The target is a protein from Pseudomonadota annotated as an RND transporter, and the sequence used here may be just one domain of it.

Target sequence: MKKLLIAGLLGSCLSLSAHASDEHAGHHGAVQTEASMSQGEVRKVDMASGKVTLRHGPIANLGMPPMTMVFTAKDKSQLEGLAVGDKVQFAADKEGSQYVVTELKAAD

The binder is a 64-residue helical minibinder.

Starting sequence: SVEEMFLKLQDFVYELYRKDPEKFKEVKEPFEALAEAFADLSDEEKKEAVRLMLAYVKKLAASS

In silico complex, binder last:
């Protein structure tokens, strides 16, 4: 009787917490809008790996405080023309253990 | 790889903030300094810095 349910852990409440995650994905309520984009300053750009280090203000959709972090750009072309010290506006999301920039534009 | 170790460390630091913001304050500045300097470190320096920081963050997360 040690076999896990192979066909559908989805319908069973053997682990109550396993089902709660579906509700969170239902409505874009956790996604940012254009009006809630975050602000940051470029500290490092790594075009080869598609990573950018940002000293950023709060990121509301992640509940993240002002800090400096390394992000992975979803589209490496968004990093073109960026230099250390540039001010940017960006949207970020968490994908597993990685933090991804989904939108990024220069702040004039 | 050492880059994967750094990303794991970064995730632990964020998770610490979510669970215990007061303890996060103790690691914020050291972590930010590491994040800014990371690309400029040798591989040996990267490994040692990440190992030490991760051990410290885990110790803080385990204690009250």
């Amino acid at each position: 009787m040690k076999k896990l349910l192979i066909a559908g852990l989805l319908g069973s409440c053997l682990s109550l917490s396993a089902h709660a995650s579906d509700e969170h994905a239902g409505h874009h309520g956790a996604v940012q809008t254009e009006a809630s984009m975050s602000q940051g300053e470029v500290r490092k750009v790594d075009m080869a790996s598609g990573k950018v280090t940002l000293r950023h203000g709060p990121i509301a959709n992640l509940g993240m405080p002002p800090m400096t972090m390394v992000f992975t750009a979803k589209d490496k072309s968004q990093l073109e023309g960026l230099a250390v010290g540039d001010k940017v506006q960006f949207a970020a999301d968490k994908e597993g253990s990685q933090y991804v920039v989904t939108e990024l534009k220069a702040a004039d | 790889s050492v880059e994967e170790m750094f990303l794991k460390l970064q995730d632990f630091v964020y998770e610490l903030y979510r669970k215990d913001p007061e303890k996060f304050k103790e690691v914020k500045e050291p972590f930010e300094a590491l994040a800014e300097a990371f690309a400029d470190l040798s591989d040996e320096e990267k490994k040692e810095a990440v190992r030490l920081m991760l051990a410290y963050v885990k110790k803080l997360a385990a204690s009250s």

The site on the target runs across several strands and the loops between them. Target residues M64, P65, M67, M69 and V70 form a largely hydrophobic stretch, with R43, K44 and D46 toward one side and K94 and Y99 toward the other. The binder meets this surface with its first two helices. All structures and binding outcomes here come from computational prediction, not from measurement. Mutations are always in the binder, and each mutant is compared with the baseline, the best design up to that point.

K28→V is predicted to have no real effect on binding. The lysine in helix 2 lies against target M67, and valine keeps that contact. This suggests that the lysine's hydrocarbon stem serves the methionine and its charge matters little. The starting design remains the baseline.

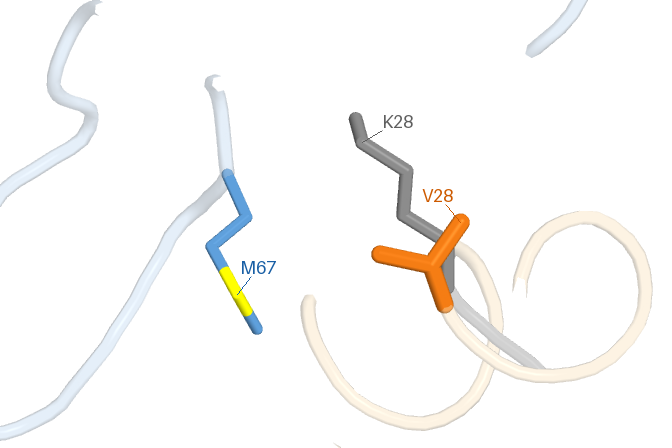
K28→V beside target M67, with the old side chain in gray, the new one in orange and target residues in blue. Dashes in these pictures mark polar contacts in a single prediction; the text goes by what most predictions agree on, which may be fewer bonds.

The predicted effect of F6→E/A39→R on binding is strongly unfavorable. Binder F6 rests on target V70, which glutamate hardly reaches, while the new arginine presses against target K44. A charge beside a hydrophobic valine and a positive group beside a lysine are both plausible costs, and this mutant cannot separate them. Neither mutation is kept.

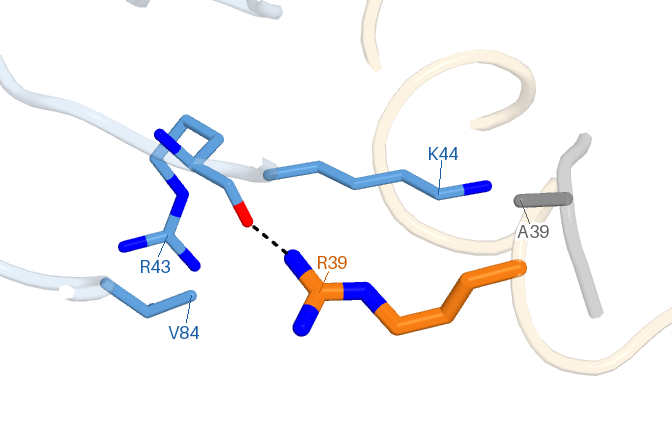
A39→R with target R43, K44 and V84.

Seemingly, the L7→N/A39→L mutant has a higher predicted affinity than the baseline. Binder L7 only grazes target K51 and S97, whereas asparagine settles against S97 and Q98, a polar spot that suits an amide. Binder A39 scarcely reaches target K44, but leucine fills the space among K44, D46, K51, V52 and V70, where valines and lysine stems offer nonpolar surface. Binder E3, Q10 and A35 also gain contacts, with target K51, Y99 and T68 respectively. Either mutation could be responsible, and both enter the baseline.

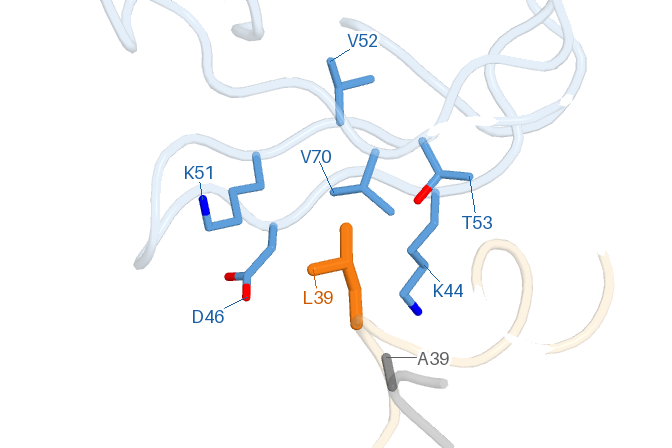
A39→L among target K44, D46, K51, V52, T53 and V70.

E32→D leaves predicted binding about where it is. Like the glutamate, the shorter aspartate touches target M67 and T68 and hydrogen bonds to the T68 backbone, so either acid appears able to do the job. Binder L39 loses touch with target D46 at no evident cost. The baseline is unchanged.

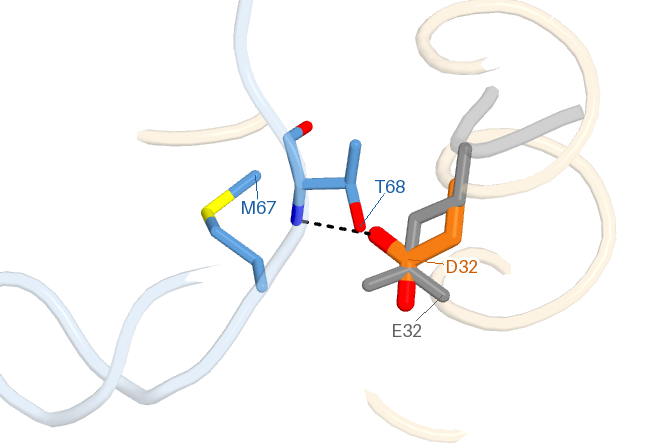
E32→D with target M67 and T68.

For F24→M/K28→Y, the computed effect on binding is unfavorable. Binder F24 covers target P65 and M67, but methionine finds no lasting contact, and the bulky tyrosine at 28 only brushes P66, M67 and T68. Binder E32 loses M67 and trades its bond to the T68 backbone for another hydrogen bond to that residue. Binder Y14 picks up target G63 and P65, which apparently does not make up for the looser grip around M67. The pair is dropped.

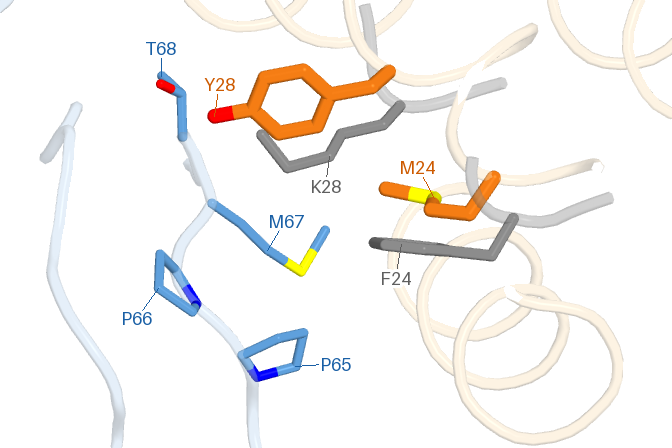
F24→M/K28→Y near target P65, P66, M67 and T68.

The modelled affinity of E3→A/K28→P is far lower than the baseline's. Binder position 3 lets go of target K51, position 28 lets go of M67, and the binder sits differently on the target. Binder E32 loses M67 and the T68 backbone bond, and L39 loses V70. Since valine is tolerated at 28, proline's tendency to distort a helix is a likely cause, though E3→A may contribute. Both are discarded.

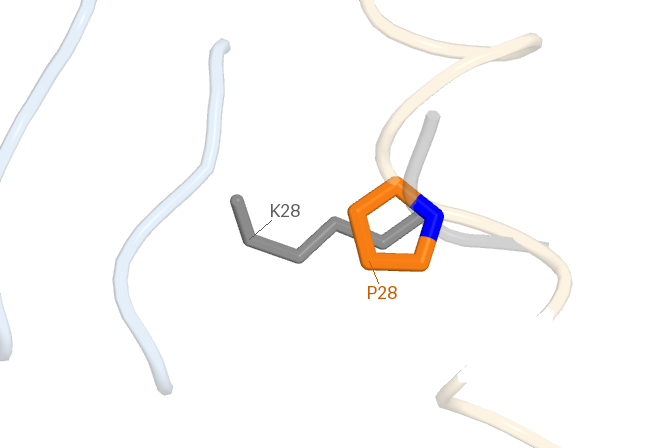
K28→P, with no target residue near enough to be drawn.

E3→S/F24→Q is predicted to weaken binding. Serine barely extends to target K51, and glutamine keeps only a glancing contact with P65, where the phenyl ring covers both P65 and M67. The binder shifts, so that its Y17 meets M67 and its F38 meets V70, while K28 and L39 lose target M67 and D46 respectively. A polar amide probably suits this hydrophobic spot poorly, but the two mutations share the result. The baseline stands.

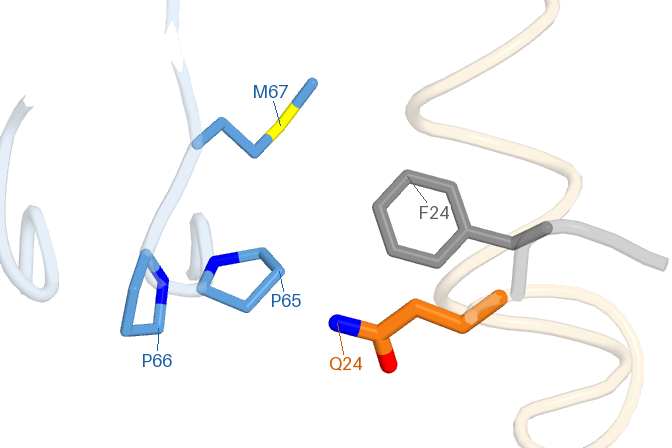
F24→Q with target P65, P66 and M67.

The predicted effect of Y14→I is essentially null. The tyrosine in helix 1 touches target L62, M64 and Y99 and hydrogen bonds to the L62 backbone. Isoleucine instead nestles among M64, M67 and M69, a natural setting for an aliphatic side chain. Binder R18 takes over the bond to L62, and E3 forms a salt bridge with target K51. The exchange looks even, and the baseline keeps its tyrosine.

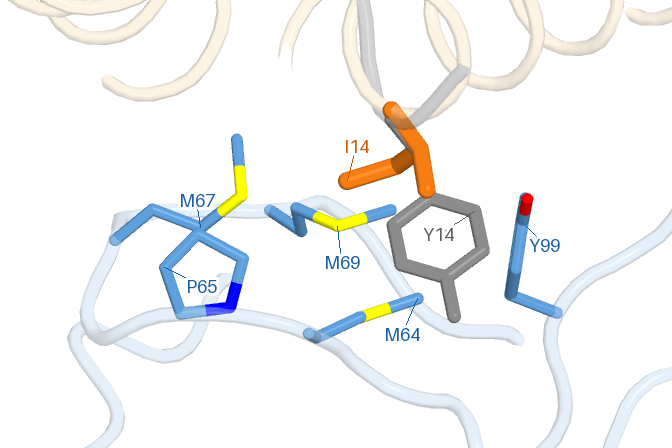
Y14→I with target M64, P65, M67, M69 and Y99.

Y14→I/D40→G appears to raise predicted affinity over the baseline. Isoleucine again joins the target's methionines, with the same new bonds from binder R18 and E3. Glycine gives up the salt bridge between binder D40 and target K44 and hardly contacts the lysine. Since Y14→I alone is neutral, the gain points to D40→G, by itself or in concert with the isoleucine, although the contacts do not explain why. Both are carried forward.

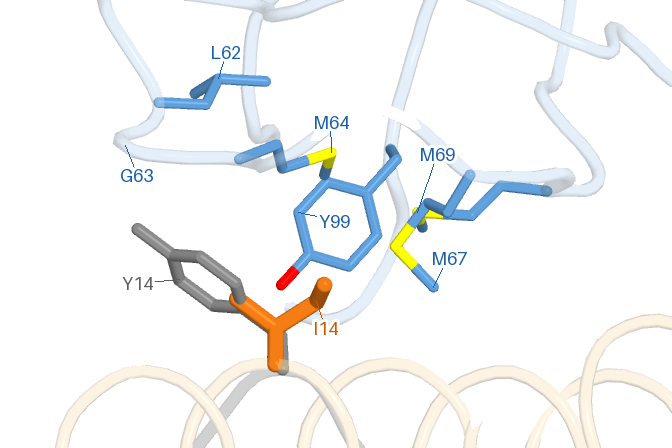
Y14→I with target L62, G63, M64, M67, M69 and Y99.

A35→P is predicted to weaken binding severely. The alanine sits against target T68, whereas proline touches V70 and the binder moves. Losses spread over both helices, as binder N7, F31 and E36 part from target S97, M69 and R43 respectively. Proline cannot donate a backbone hydrogen bond, so it probably bends helix 2 in the middle of the binding face. Alanine stays.

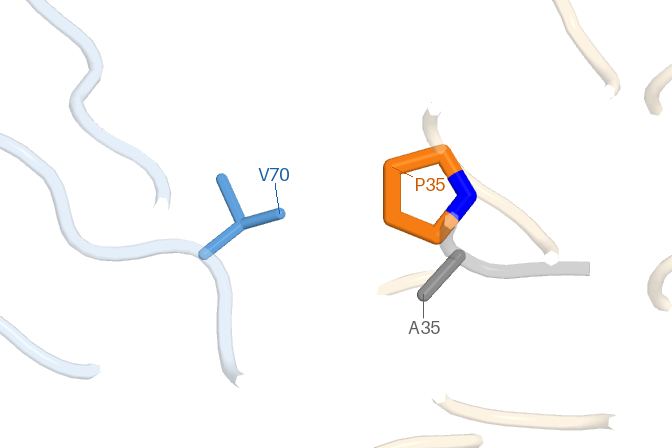
A35→P next to target V70.

The computed effect of Q10→Y/F24→L/E32→V is unfavorable. Binder Q10 hydrogen bonds to the backbone of target V70. Tyrosine loses that bond and spreads over M64, M67, M69 and Y99, while binder I14 loses M67 and M69, perhaps crowded out. Leucine at 24 keeps only target P65, and valine at 32 touches T68 but cannot bond to its backbone. New contacts from binder F6 and N7 do not offset this. The lost backbone bonds are a reasonable suspect, but no mutation is isolated, and none is kept.

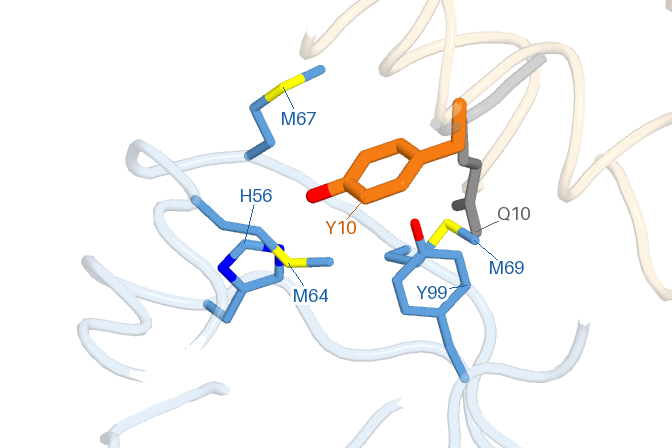
Q10→Y with target H56, M64, M67, M69 and Y99.

Compared with the baseline, Y17→F/E32→H seems to have a lower predicted affinity. Phenylalanine rests on target P65 just as the tyrosine does. Histidine hydrogen bonds to target T68, but no longer to its backbone, and it loses M67, as do binder F24 and K28. The larger disturbance is around position 32, which makes histidine the likelier cause, though this is unproven. The baseline is retained.

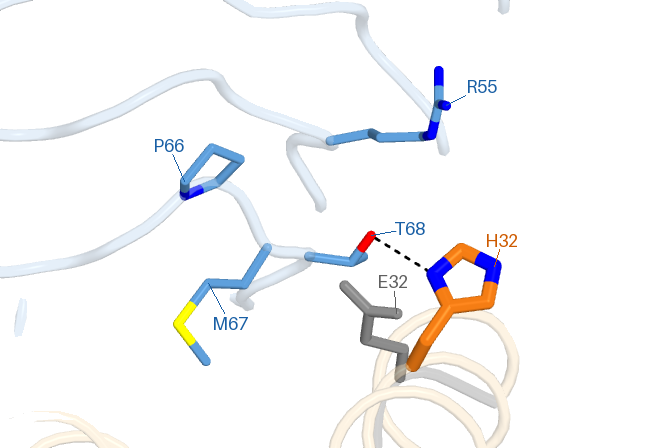
E32→H with target R55, P66, M67 and T68.

F24→Y/M53→N weakens binding in the prediction. Tyrosine keeps target P65 but not M67, and binder K28 also loses M67, while F38 gains V70. Binder position 53, in helix 3, has no regular contact with the target as either residue, so any effect there would be indirect, perhaps through the binder's own fold. Neither mutation is adopted.

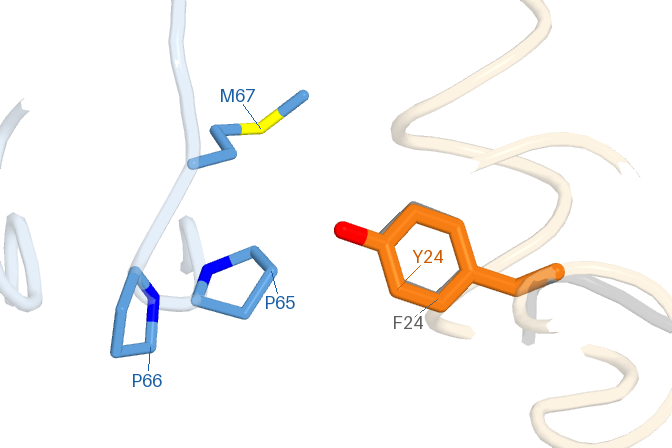
F24→Y with target P65, P66 and M67.

The predicted effect of L39→D on binding is unfavorable. Aspartate gains a salt bridge with target K44, but it abandons the leucine's contacts with K51, V52 and V70 and brings a negative charge close to D46. Binder E3, F31 and A35 also lose target K51, M69 and T68 respectively. Despite its charged rim, this pocket appears to prefer hydrophobic bulk to an ion pair. Leucine stays.

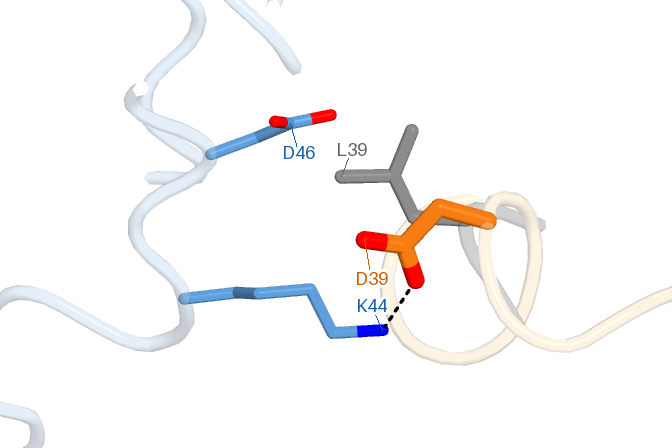
L39→D with target K44 and D46.

The D11→N/E32→D/S64→Q mutant shows a higher modelled affinity than the baseline. At binder position 11, a hydrogen bond replaces the salt bridge to target K94, and the bond to Y99 persists. Aspartate at 32 preserves the T68 backbone bond, and the binder's terminal residue stays clear of the target. Binder I14 gains target Y99 and F38 gains V70, while F31 loses M69. E32→D was neutral on an earlier baseline, so D11→N is the most natural candidate, though it is not tested alone. All three join the baseline.

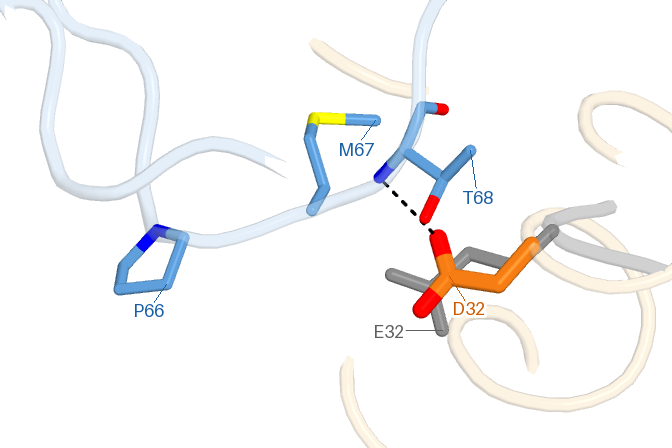
E32→D with target P66, M67 and T68.

N11→D/M53→N is expected to weaken binding. Aspartate restores the salt bridge to target K94 and both touches and bonds to Y99, while binder N7 loses Q98. Position 53 of the binder again makes no target contact. The result fits a preference for a neutral amide at 11, but both mutants carrying M53→N fare worse, so that mutation could equally be responsible. The baseline holds.

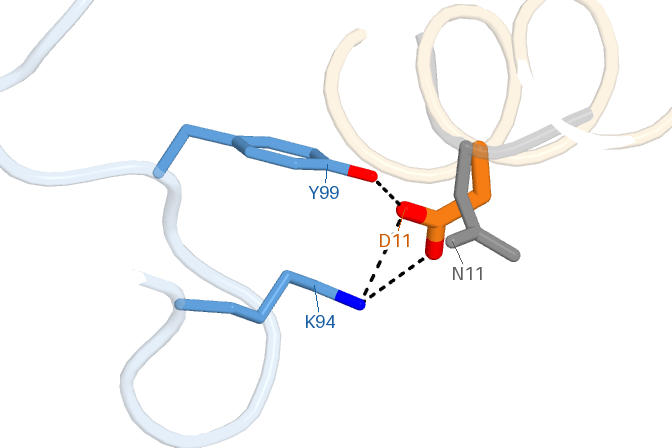
N11→D with target K94 and Y99.

For N7→S/Y17→V, the predicted effect is unfavorable. Serine only skims target S97 and Q98, which asparagine contacts fully. Valine still touches target P65, though with less surface to offer than a ring. Binder I14 loses target Y99, and F31 regains M69. Both side chains shrink, and either could thin the interface, so neither is kept.

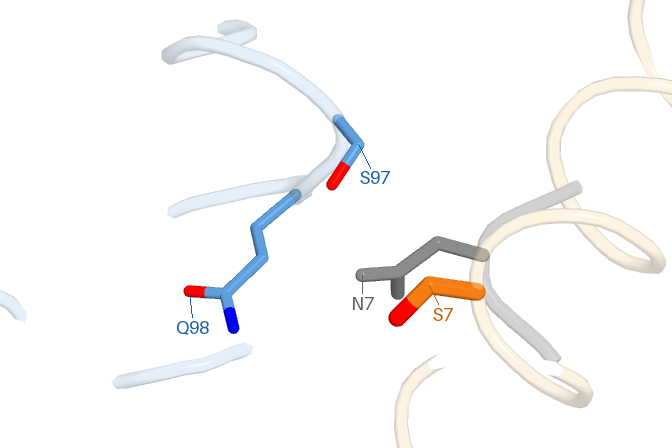
N7→S with target S97 and Q98.

F24→Y on its own seems to leave predicted affinity the same. The ring stays on target P65 and loses M67, so that particular contact appears dispensable when an aromatic residue remains. This also makes M53→N the likelier culprit in F24→Y/M53→N, although the baseline has changed since then. Phenylalanine is retained.

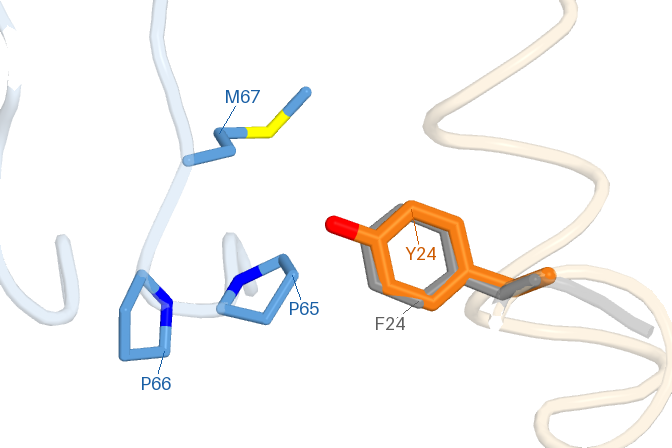
F24→Y alone, beside target P65, P66 and M67.

F6→M is predicted to improve binding. Both side chains lie against target V70, so the contacts do not account for the gain. Flexible methionine may simply fit the valine more closely than a rigid ring does. The mutation is kept.

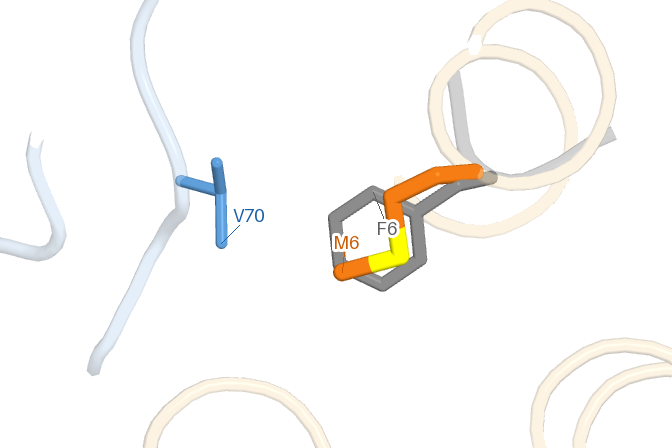
F6→M against target V70.

The best design overall carries F6→M/L7→N/D11→N/Y14→I/E32→D/A39→L/D40→G/S64→Q. It is predicted to bind far better than the starting design, and its interface is modelled with confidence.

Final sequence: SVEEMMNKLQNFVIELYRKDPEKFKEVKEPFDALAEAFLGLSDEEKKEAVRLMLAYVKKLAASQ

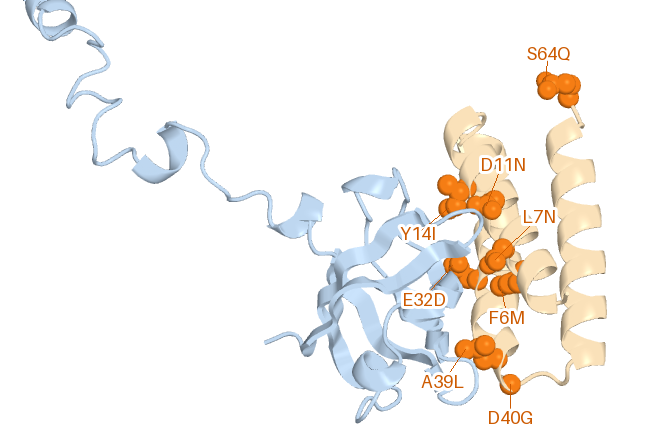
The final complex, with the target in pale blue, the binder in pale orange and side chains that differ from the start as orange spheres.

The predictions favor a binder that covers the target's hydrophobic stretch with nonpolar side chains. Methionine at binder position 6 and leucine at 39 meet target V70, with the leucine also filling the pocket by K44, K51 and V52. Isoleucine at 14 and phenylalanine at 31 lie against the target's methionines, although tyrosine at 14 does about as well. Rings at 17 and 24 cover target P65, with phenylalanine or tyrosine acceptable at 24, and lysine or valine at 28 can serve M67.

Around that core, the favored designs hydrogen bond to the target's backbone: binder Q10 to V70, R18 to L62, and either acid at 32 to T68. Asparagines at binder positions 7 and 11 suit the polar edge formed by target K94, S97, Q98 and Y99. Binder E36 pairs with target R43, but salt bridges are not rewarded as such, since the best design does without the original ones to K44 and K94.

The predictions argue against proline within helix 2 and against aspartate in the pocket at 39. Less certainly, because these mutations come in combinations, they also disfavor glutamate at 6, arginine at 39, a nonaromatic residue at 24, loss of the backbone bonds from 10 and 32, and asparagine in place of binder M53.